Side-chain swaps in a minibinder against a bacterial DUF1064 domain-containing protein

The target was a bacterial DUF1064 domain-containing protein.

Target sequence: MTARHKFSAVRSQRGGQKFDSKLEAAYFDHLTGLMKAGEVVGFLRQVPFHLPGSVRYVCDFLVFWADGSCTFDDPKGMETAVYRAKMRQLQVLYPWAVVRSLTFKRKTWVAEIATTGGQDA

Starting binder sequence: MTEKEIKEKEVKNFLKIIMRVVENNKGKPPPKDFDLEEFLEEVEEVLEIMMDYAGISKEQLDEYVEELKNE

Modelled complex:
Amino acid sequence: MTARHKFSAVRSQRGGQKFDSKLEAAYFDHLTGLMKAGEVVGFLRQVPFHLPGSVRYVCDFLVFWADGSCTFDDPKGMETAVYRAKMRQLQVLYPWAVVRSLTFKRKTWVAEIATTGGQDA
Amino acid sequence: MTEKEIKEKEVKNFLKIIMRVVENNKGKPPPKDFDLEEFLEEVEEVLEIMMDYAGISKEQLDEYVEELKNE
Repeated sequence: MTARHKFSAVRSQRGGQKFDSKLEAAYFDHLTGLMKAGEVVGFLRQVPFHLPGSVRYVCDFLVFWADGSCTFDDPKGMETAVYRAKMRQLQVLYPWAVVRSLTFKRKTWVAEIATTGGQDA
Repeated sequence: MTEKEIKEKEVKNFLKIIMRVVENNKGKPPPKDFDLEEFLEEVEEVLEIMMDYAGISKEQLDEYVEELKNE
């Protein structure tokens, strides 16, 4: 039970200036509630990926679910052409990393898989 | 497959994912605001929870880590 405040302290120690910190903080609280409910075993924050051309992508959360699956959850939700290009590169280089884009609508988190390339049909 | 075998597989999958993330970033400059030591401390905390849930000893964990390093 002592590990709970470490996640909060890590967030605080990172200096407080975060793009979309309200949405990230809300998802952090959501995941904490899911841990209490036994649906999430644990999660990690700010998981980095190196992509070709010295491009970097940092995923806000890596979540380990009680069913043994994991997801890379990014609560920003906005998909630009640059973001989609990063997701296609990530899908090719790291197919084991399932990235989900998360938005919050009317008290509900809505997840969409970002690494499918979006338009692969 | 037994419940114990399922939980052991979950621990191994956790290790595989973590090792892949570490390997991807090994020997490269960290992203802004990333602290590898803090990340590994968080990994240890989650791993402890998973090991306790699965009934996995530290000795068994060391065996899994060695097995994965040789893949």

All structures and effects described here were predicted by a model, and none was tested in an experiment.

The first design put isoleucine in place of Met19, in the binder's first helix, and performed about as well as the starting binder in silico. Neither side chain made a lasting contact with the target, which probably explained the indifference. The starting binder remained the current lead.

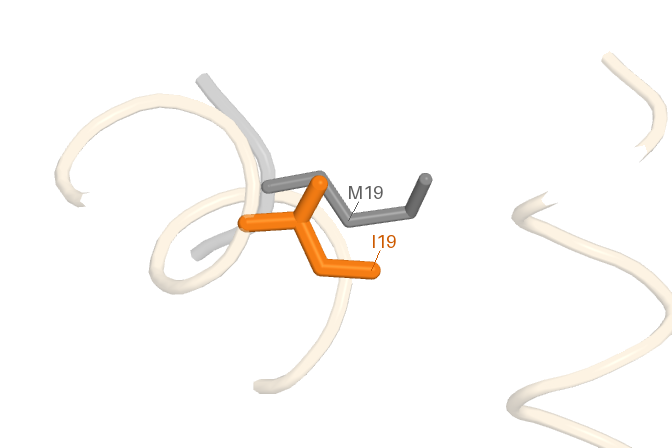
Isoleucine in place of Met19, with the old side chain gray and the new one orange; target residues, blue in close-ups, are too distant to appear here. In every panel, a dashed line is a polar contact in that particular model; only those that persist from model to model count as bonds in the text.

Phenylalanine in place of Met50, in the binder's second helix, was predicted to bind better. Methionine had rested on target Val41, and the aromatic ring reached target Phe64 as well, plausibly covering this hydrophobic patch more fully. Elsewhere, binder Ile49 met target Val41, binder Val21 met target Phe72, and binder Glu42 gained a hydrogen bond to the backbone of target Arg45. This design became the current lead.

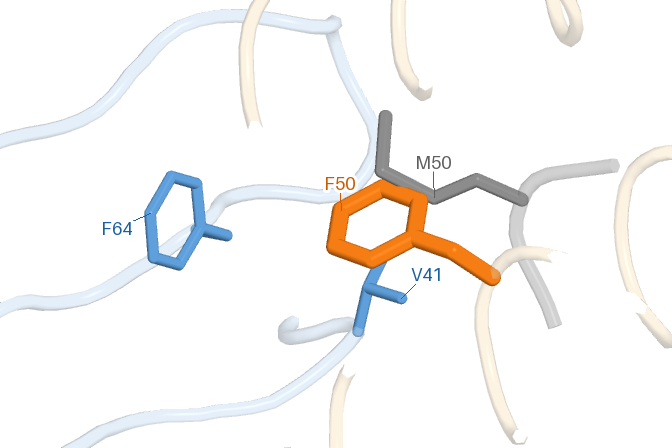
Phenylalanine in place of Met50, beside target Val41 and Phe64.

With isoleucine in place of Lys28, in the loop between the binder's helices, expected affinity was essentially unchanged. Both residues lay against target His50, suggesting that this contact needed only an aliphatic surface and no charge. Binder Ile17 picked up target Trp96, while binder Val21 lost target Phe72. The swap was not kept.

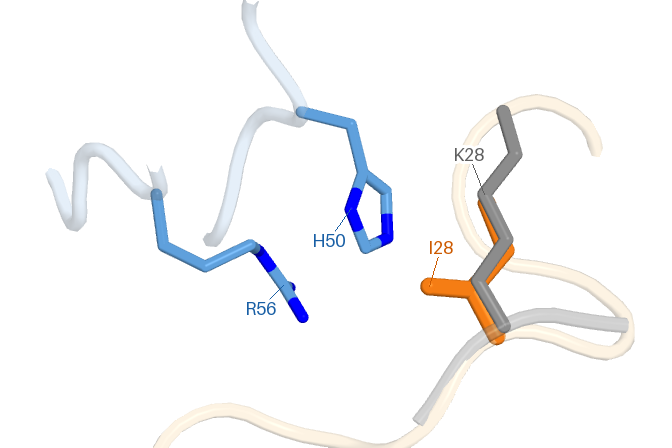
Isoleucine in place of Lys28, near target His50 and Arg56, with the old binder laid onto the new pose.

A design with glutamate in place of Val43, in the second helix, underperformed the current lead by a wide margin in silico. Valine had packed against target Leu44, whereas the variant could not be placed reliably on the target. The likely cause was the cost of stripping water from a carboxylate next to a hydrophobic side chain.

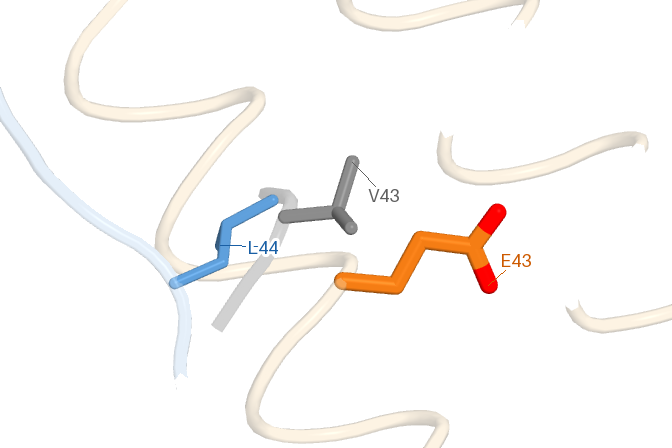
Glutamate in place of Val43, near target Leu44, with the variant laid onto the earlier design's pose.

Tryptophan in place of Pro29, in the binder's loop, was expected to reduce affinity. Proline had only grazed target Arg56, and the new residue formed a hydrogen bond to it through its backbone. Binder Asn13 and Asn25 gained hydrogen bonds to target Gly68 and His50, respectively, but binder Asn24 lost its bond to the His50 backbone. That loss, or the loss of proline's rigidity, may have outweighed the gains, and the current lead stood.

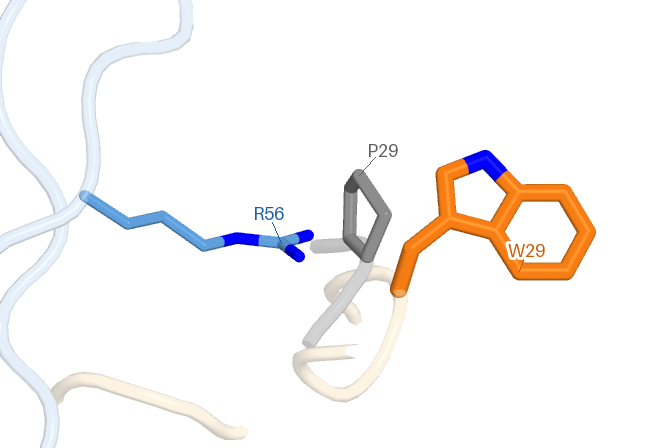
Tryptophan in place of Pro29, shown with target Arg56.

Methionine in place of Val21, in the first helix, was predicted to bind far worse. Valine had nestled among target Val47, Phe72 and Trp96, of which methionine retained only Val47. Although binder Ile17 gained target Trp96, binder Asn25 stopped packing against target Pro48, and binder Asn24 and Glu42 lost their hydrogen bonds to the target backbone. The longer side chain probably fitted this compact site poorly and disturbed the surrounding interface. Valine was retained.

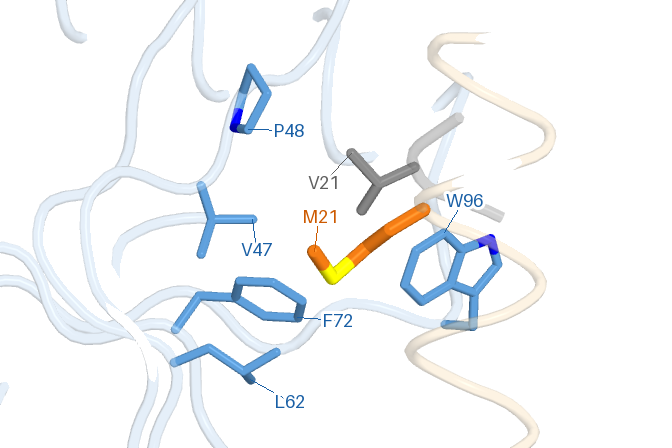
Methionine in place of Val21, among target Val47, Pro48, Leu62, Phe72 and Trp96.

The next design carried tryptophan in place of Arg20, also in the first helix, and underperformed in silico. Arginine had leaned on target Trp96, and the indole added target Phe49 and Tyr94. Binder Ile17 also gained Trp96, and binder Tyr53 bonded to the backbone of target Ala66. However, Ile17 lost target Leu62, and binder Val21 lost target Val47 and Phe72. The extra aromatic contacts appeared to come at the expense of more valuable packing nearby, and the swap was dropped.

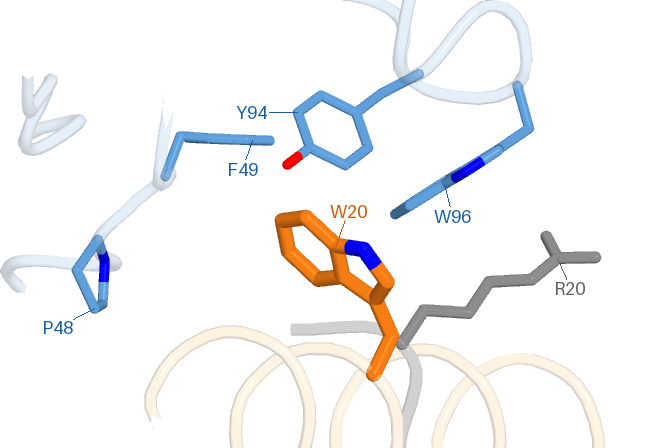
Tryptophan in place of Arg20, with target Pro48, Phe49, Tyr94 and Trp96.

Alanine in place of Ile17, in the first helix, was expected to reduce affinity sharply. Isoleucine had touched target Leu62, Phe64 and Cys70, and without it no dependable binding arrangement emerged. A methyl group was presumably too small to cover this hydrophobic surface. The current lead was unchanged.

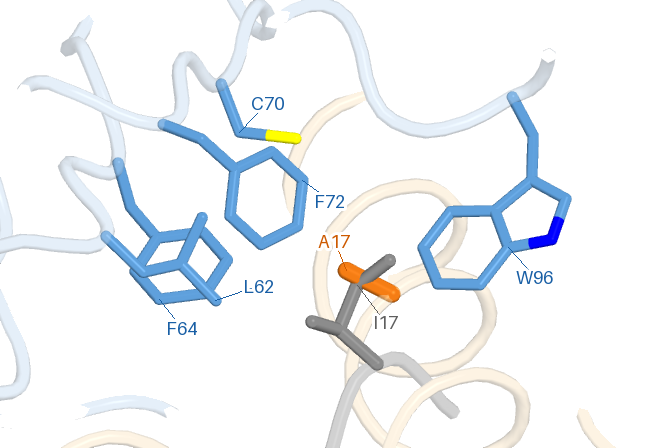
Alanine in place of Ile17, with target Leu62, Phe64, Cys70, Phe72 and Trp96.

Predicted binding worsened with phenylalanine in place of Asn25, at the end of the first helix. Asparagine had both packed against target Pro48 and hydrogen-bonded to its backbone. The ring kept the packing and added target His50, but could not supply the bond. Binder Asn24 bonded to the Pro48 backbone instead, while binder Pro31 lost target Val58. A small polar side chain seemed better matched to this stretch of target backbone, and asparagine stayed.

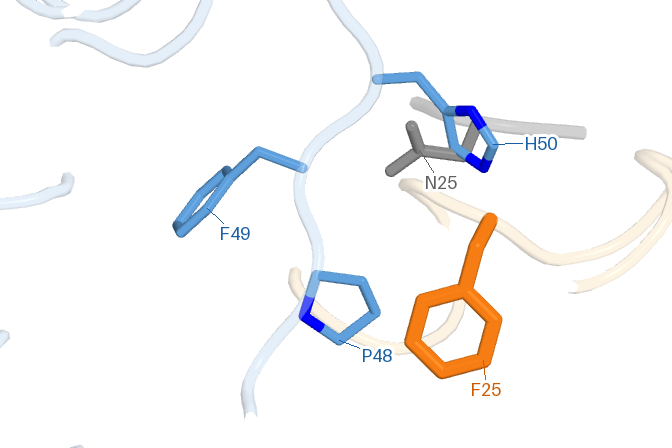
Phenylalanine in place of Asn25, beside target Pro48, Phe49 and His50.

Tyrosine in place of Val46, in the second helix, underperformed heavily in silico. It kept valine's contacts with target Gly42 and Leu44, and added packing and a backbone hydrogen bond at target Phe43. Binder Asn13 also bonded to target Gly68. In exchange, binder Glu42 traded its bond to the target Arg45 backbone for contact with Leu44, and binder Asn25 and Pro31 lost packing against target Pro48 and Val58, respectively. The bulky ring may have shifted the whole binder despite its local gains, and it was not carried forward.

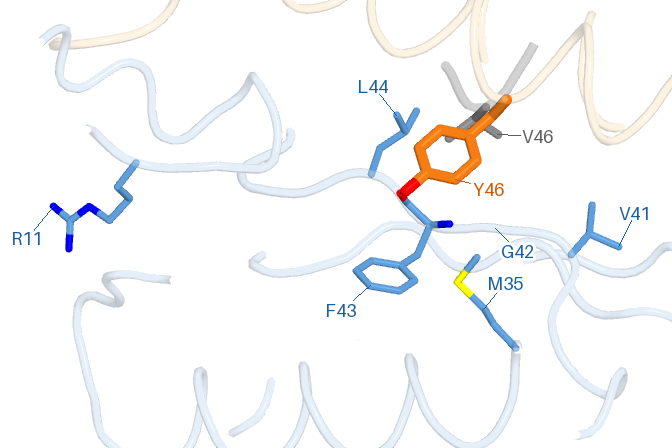
Tyrosine in place of Val46, with target Arg11, Met35, Val41, Gly42, Phe43 and Leu44.

Glutamine in place of Glu42, in the second helix, outperformed the current lead in silico. Glutamate had formed a salt bridge with target Arg11 and a hydrogen bond to the backbone of target Arg45. Glutamine gave up the salt bridge, kept the hydrogen bond and settled against target Leu44 and Arg45. A neutral amide is cheaper to bury than a carboxylate, which could explain the advantage. This design, carrying Phe50 and Gln42, became the current lead.

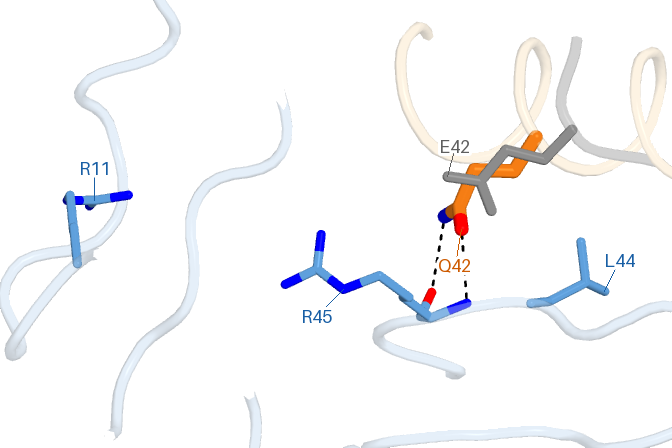
Glutamine in place of Glu42, near target Arg11, Leu44 and Arg45.

Leucine in place of Ile17, in the first helix, was predicted to bind worse. It preserved the contacts with target Phe64 and Cys70 but exchanged target Leu62 for Phe72 and Trp96. Because leucine and isoleucine are the same size, the result suggested that shape, and perhaps contact with Leu62, mattered in addition to the bulk that alanine had lacked. Isoleucine was kept.

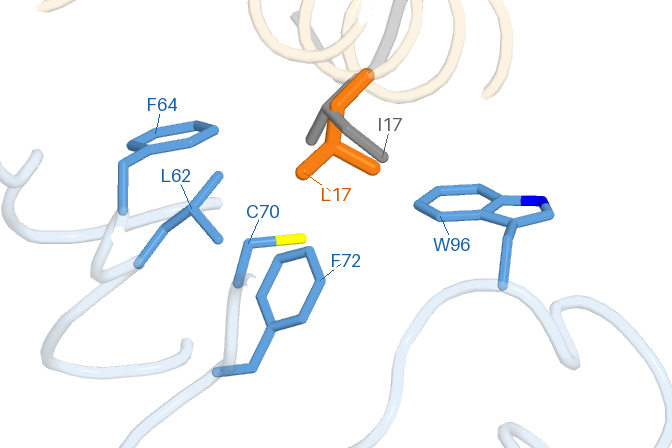
Leucine in place of Ile17, among target Leu62, Phe64, Cys70, Phe72 and Trp96.

Expected affinity fell with glutamine in place of Pro29, in the loop. In the current lead, the proline backbone formed a hydrogen bond to target Arg56, whereas glutamine had no persistent contact. Tryptophan had made that bond and still underperformed, so the loss of proline's restraint on the loop was the more consistent explanation. The swap was set aside.

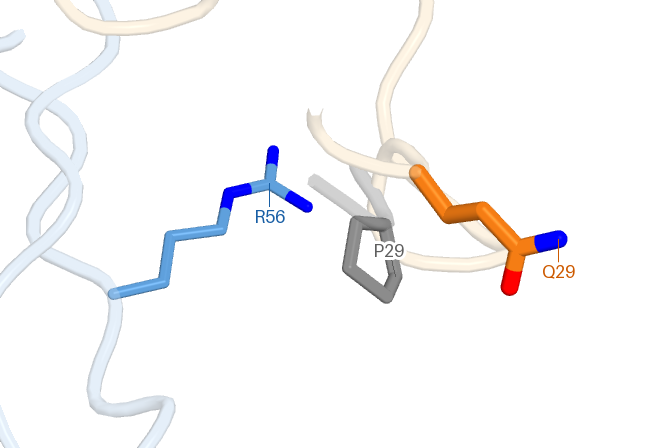
Glutamine in place of Pro29, shown with target Arg56.

A design with tryptophan in place of Gln42, in the second helix, was predicted to bind much worse. Glutamine had fitted against target Leu44 and Arg45 while bonding to the Arg45 backbone, but the variant's position on the target was uncertain. The indole was probably too large for the site and unable to reproduce the hydrogen bond that both glutamate and glutamine had made. Glutamine remained.

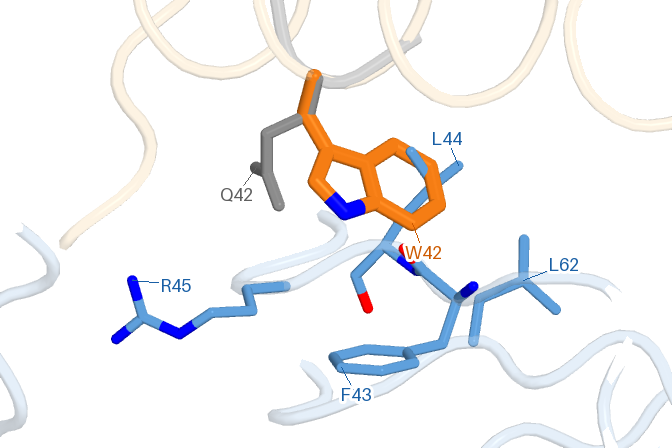
Tryptophan in place of Gln42, near target Phe43, Leu44, Arg45 and Leu62, with the variant laid onto the earlier design's pose.

Tyrosine in place of Phe14, in the first helix, was expected to enhance affinity greatly. Phenylalanine had rested on target Phe64. Tyrosine held that contact, reached target Val41, Gly68 and Cys70, and formed a hydrogen bond to the backbone of target Trp65. Its hydroxyl probably anchored the ring without sacrificing aromatic packing. Nearby, binder Ile18 gained target Leu44, binder Ile17 exchanged target Phe64 for Phe72, and binder Glu10 gained target Asp67 while losing its bond to the Gly68 backbone. Tyr14 joined Phe50 and Gln42 in the current lead.

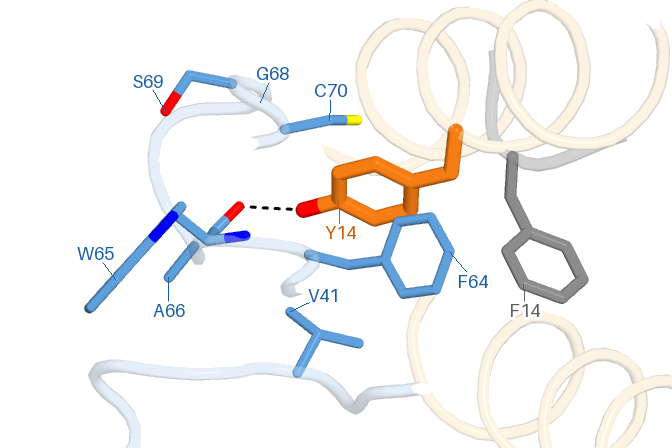
Tyrosine in place of Phe14, with target Val41 and the stretch from Phe64 to Cys70.

Arginine in place of Glu10, in the first helix, roughly matched the current lead in silico. Like glutamate, it lay against target Asp67 and Gly68, and it added packing and a hydrogen bond at the backbone of target Ala66. The contacts did not explain why these additions and the reversed charge brought no benefit. Glutamate was retained.

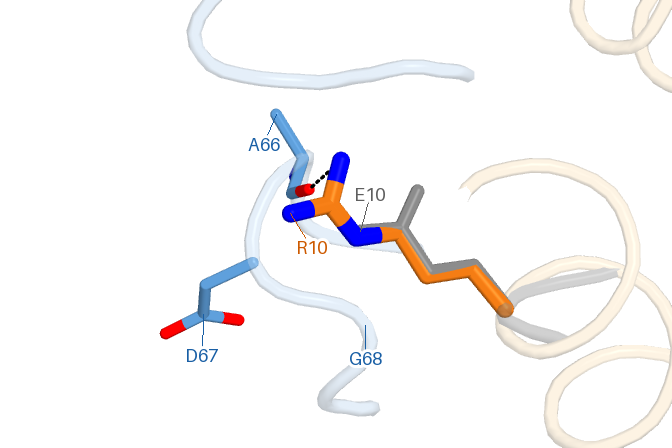
Arginine in place of Glu10, near target Ala66, Asp67 and Gly68, with the old binder laid onto the new pose.

With phenylalanine in place of Ile17, in the first helix, the binder was predicted to bind far worse. Isoleucine had contacted target Leu62, Cys70 and Phe72. The ring added target Phe64 and Trp96 but, like leucine, lost Leu62. Binder Tyr14 also lost target Val41 and its bond to the target Trp65 backbone, and binder Glu10 lost target Asp67. The larger side chain seemed to unseat the neighboring tyrosine, and the swap was rejected.

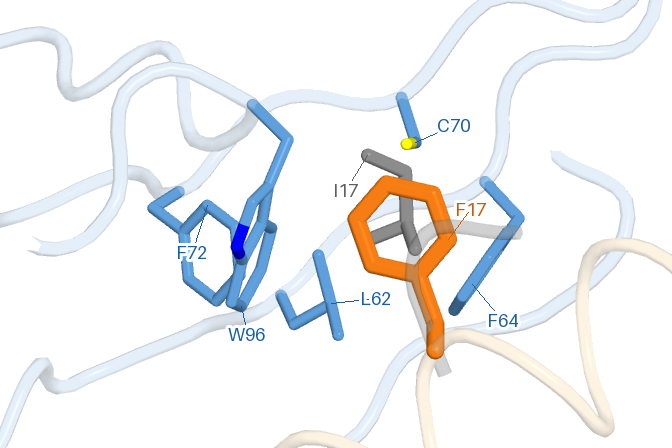
Phenylalanine in place of Ile17, among target Leu62, Phe64, Cys70, Phe72 and Trp96.

Isoleucine in place of Lys28, in the loop, was tried again on the current lead and made no appreciable difference to predicted binding. Either residue packed against target His50, and the loss of contact between binder Pro31 and target Val58 carried no evident cost. Lysine stayed.

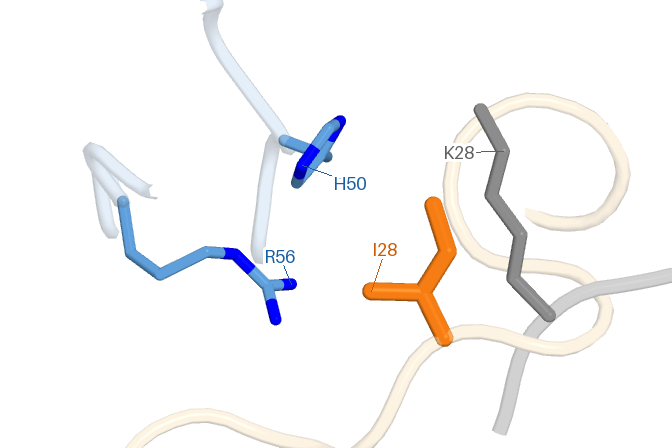
Isoleucine in place of Lys28, shown with target His50 and Arg56.

The best design overall carried tyrosine in place of Phe14, glutamine in place of Glu42 and phenylalanine in place of Met50. It far outperformed the starting binder in silico, and its interface was modelled with confidence.

Final binder sequence: MTEKEIKEKEVKNYLKIIMRVVENNKGKPPPKDFDLEEFLEQVEEVLEIFMDYAGISKEQLDEYVEELKNE

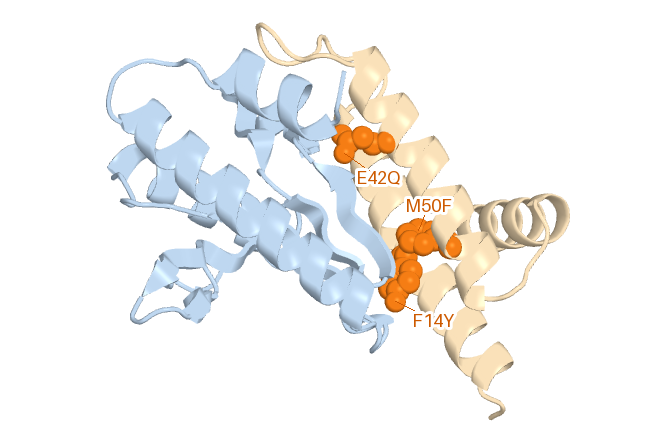
The whole final complex, with the target pale blue, the binder pale orange and the side chains that differ from the start as orange spheres.

Taken together, the predictions favored a binder that covered the target's hydrophobic strands with closely fitted side chains. Compact, branched residues appeared to carry the core: binder Ile17 against target Leu62, Cys70 and Phe72, binder Val21 against target Val47, Phe72 and Trp96, and binder Val43 and Val46 against target Leu44. Aromatic rings were favored at binder positions 14 and 50, facing target Val41 and Phe64. Around this core, the predictions favored neutral polar groups that bonded to the target backbone, namely binder Tyr14 to Trp65, Asn25 to Pro48 and Gln42 to Arg45. Binder Asn24 made a similar bond to target His50 but was never swapped. Proline was preferred at position 29 of the binder's loop, while positions 10, 19 and 28 tolerated the swaps tried.

The predictions disfavored a negative charge at binder position 43, a smaller, larger or differently branched residue at 17, a longer one at 21, and bulky aromatics at 20, 25, 42 and 46. Added contacts at a swapped position did not by themselves raise predicted affinity, particularly when packing or backbone hydrogen bonds were lost elsewhere.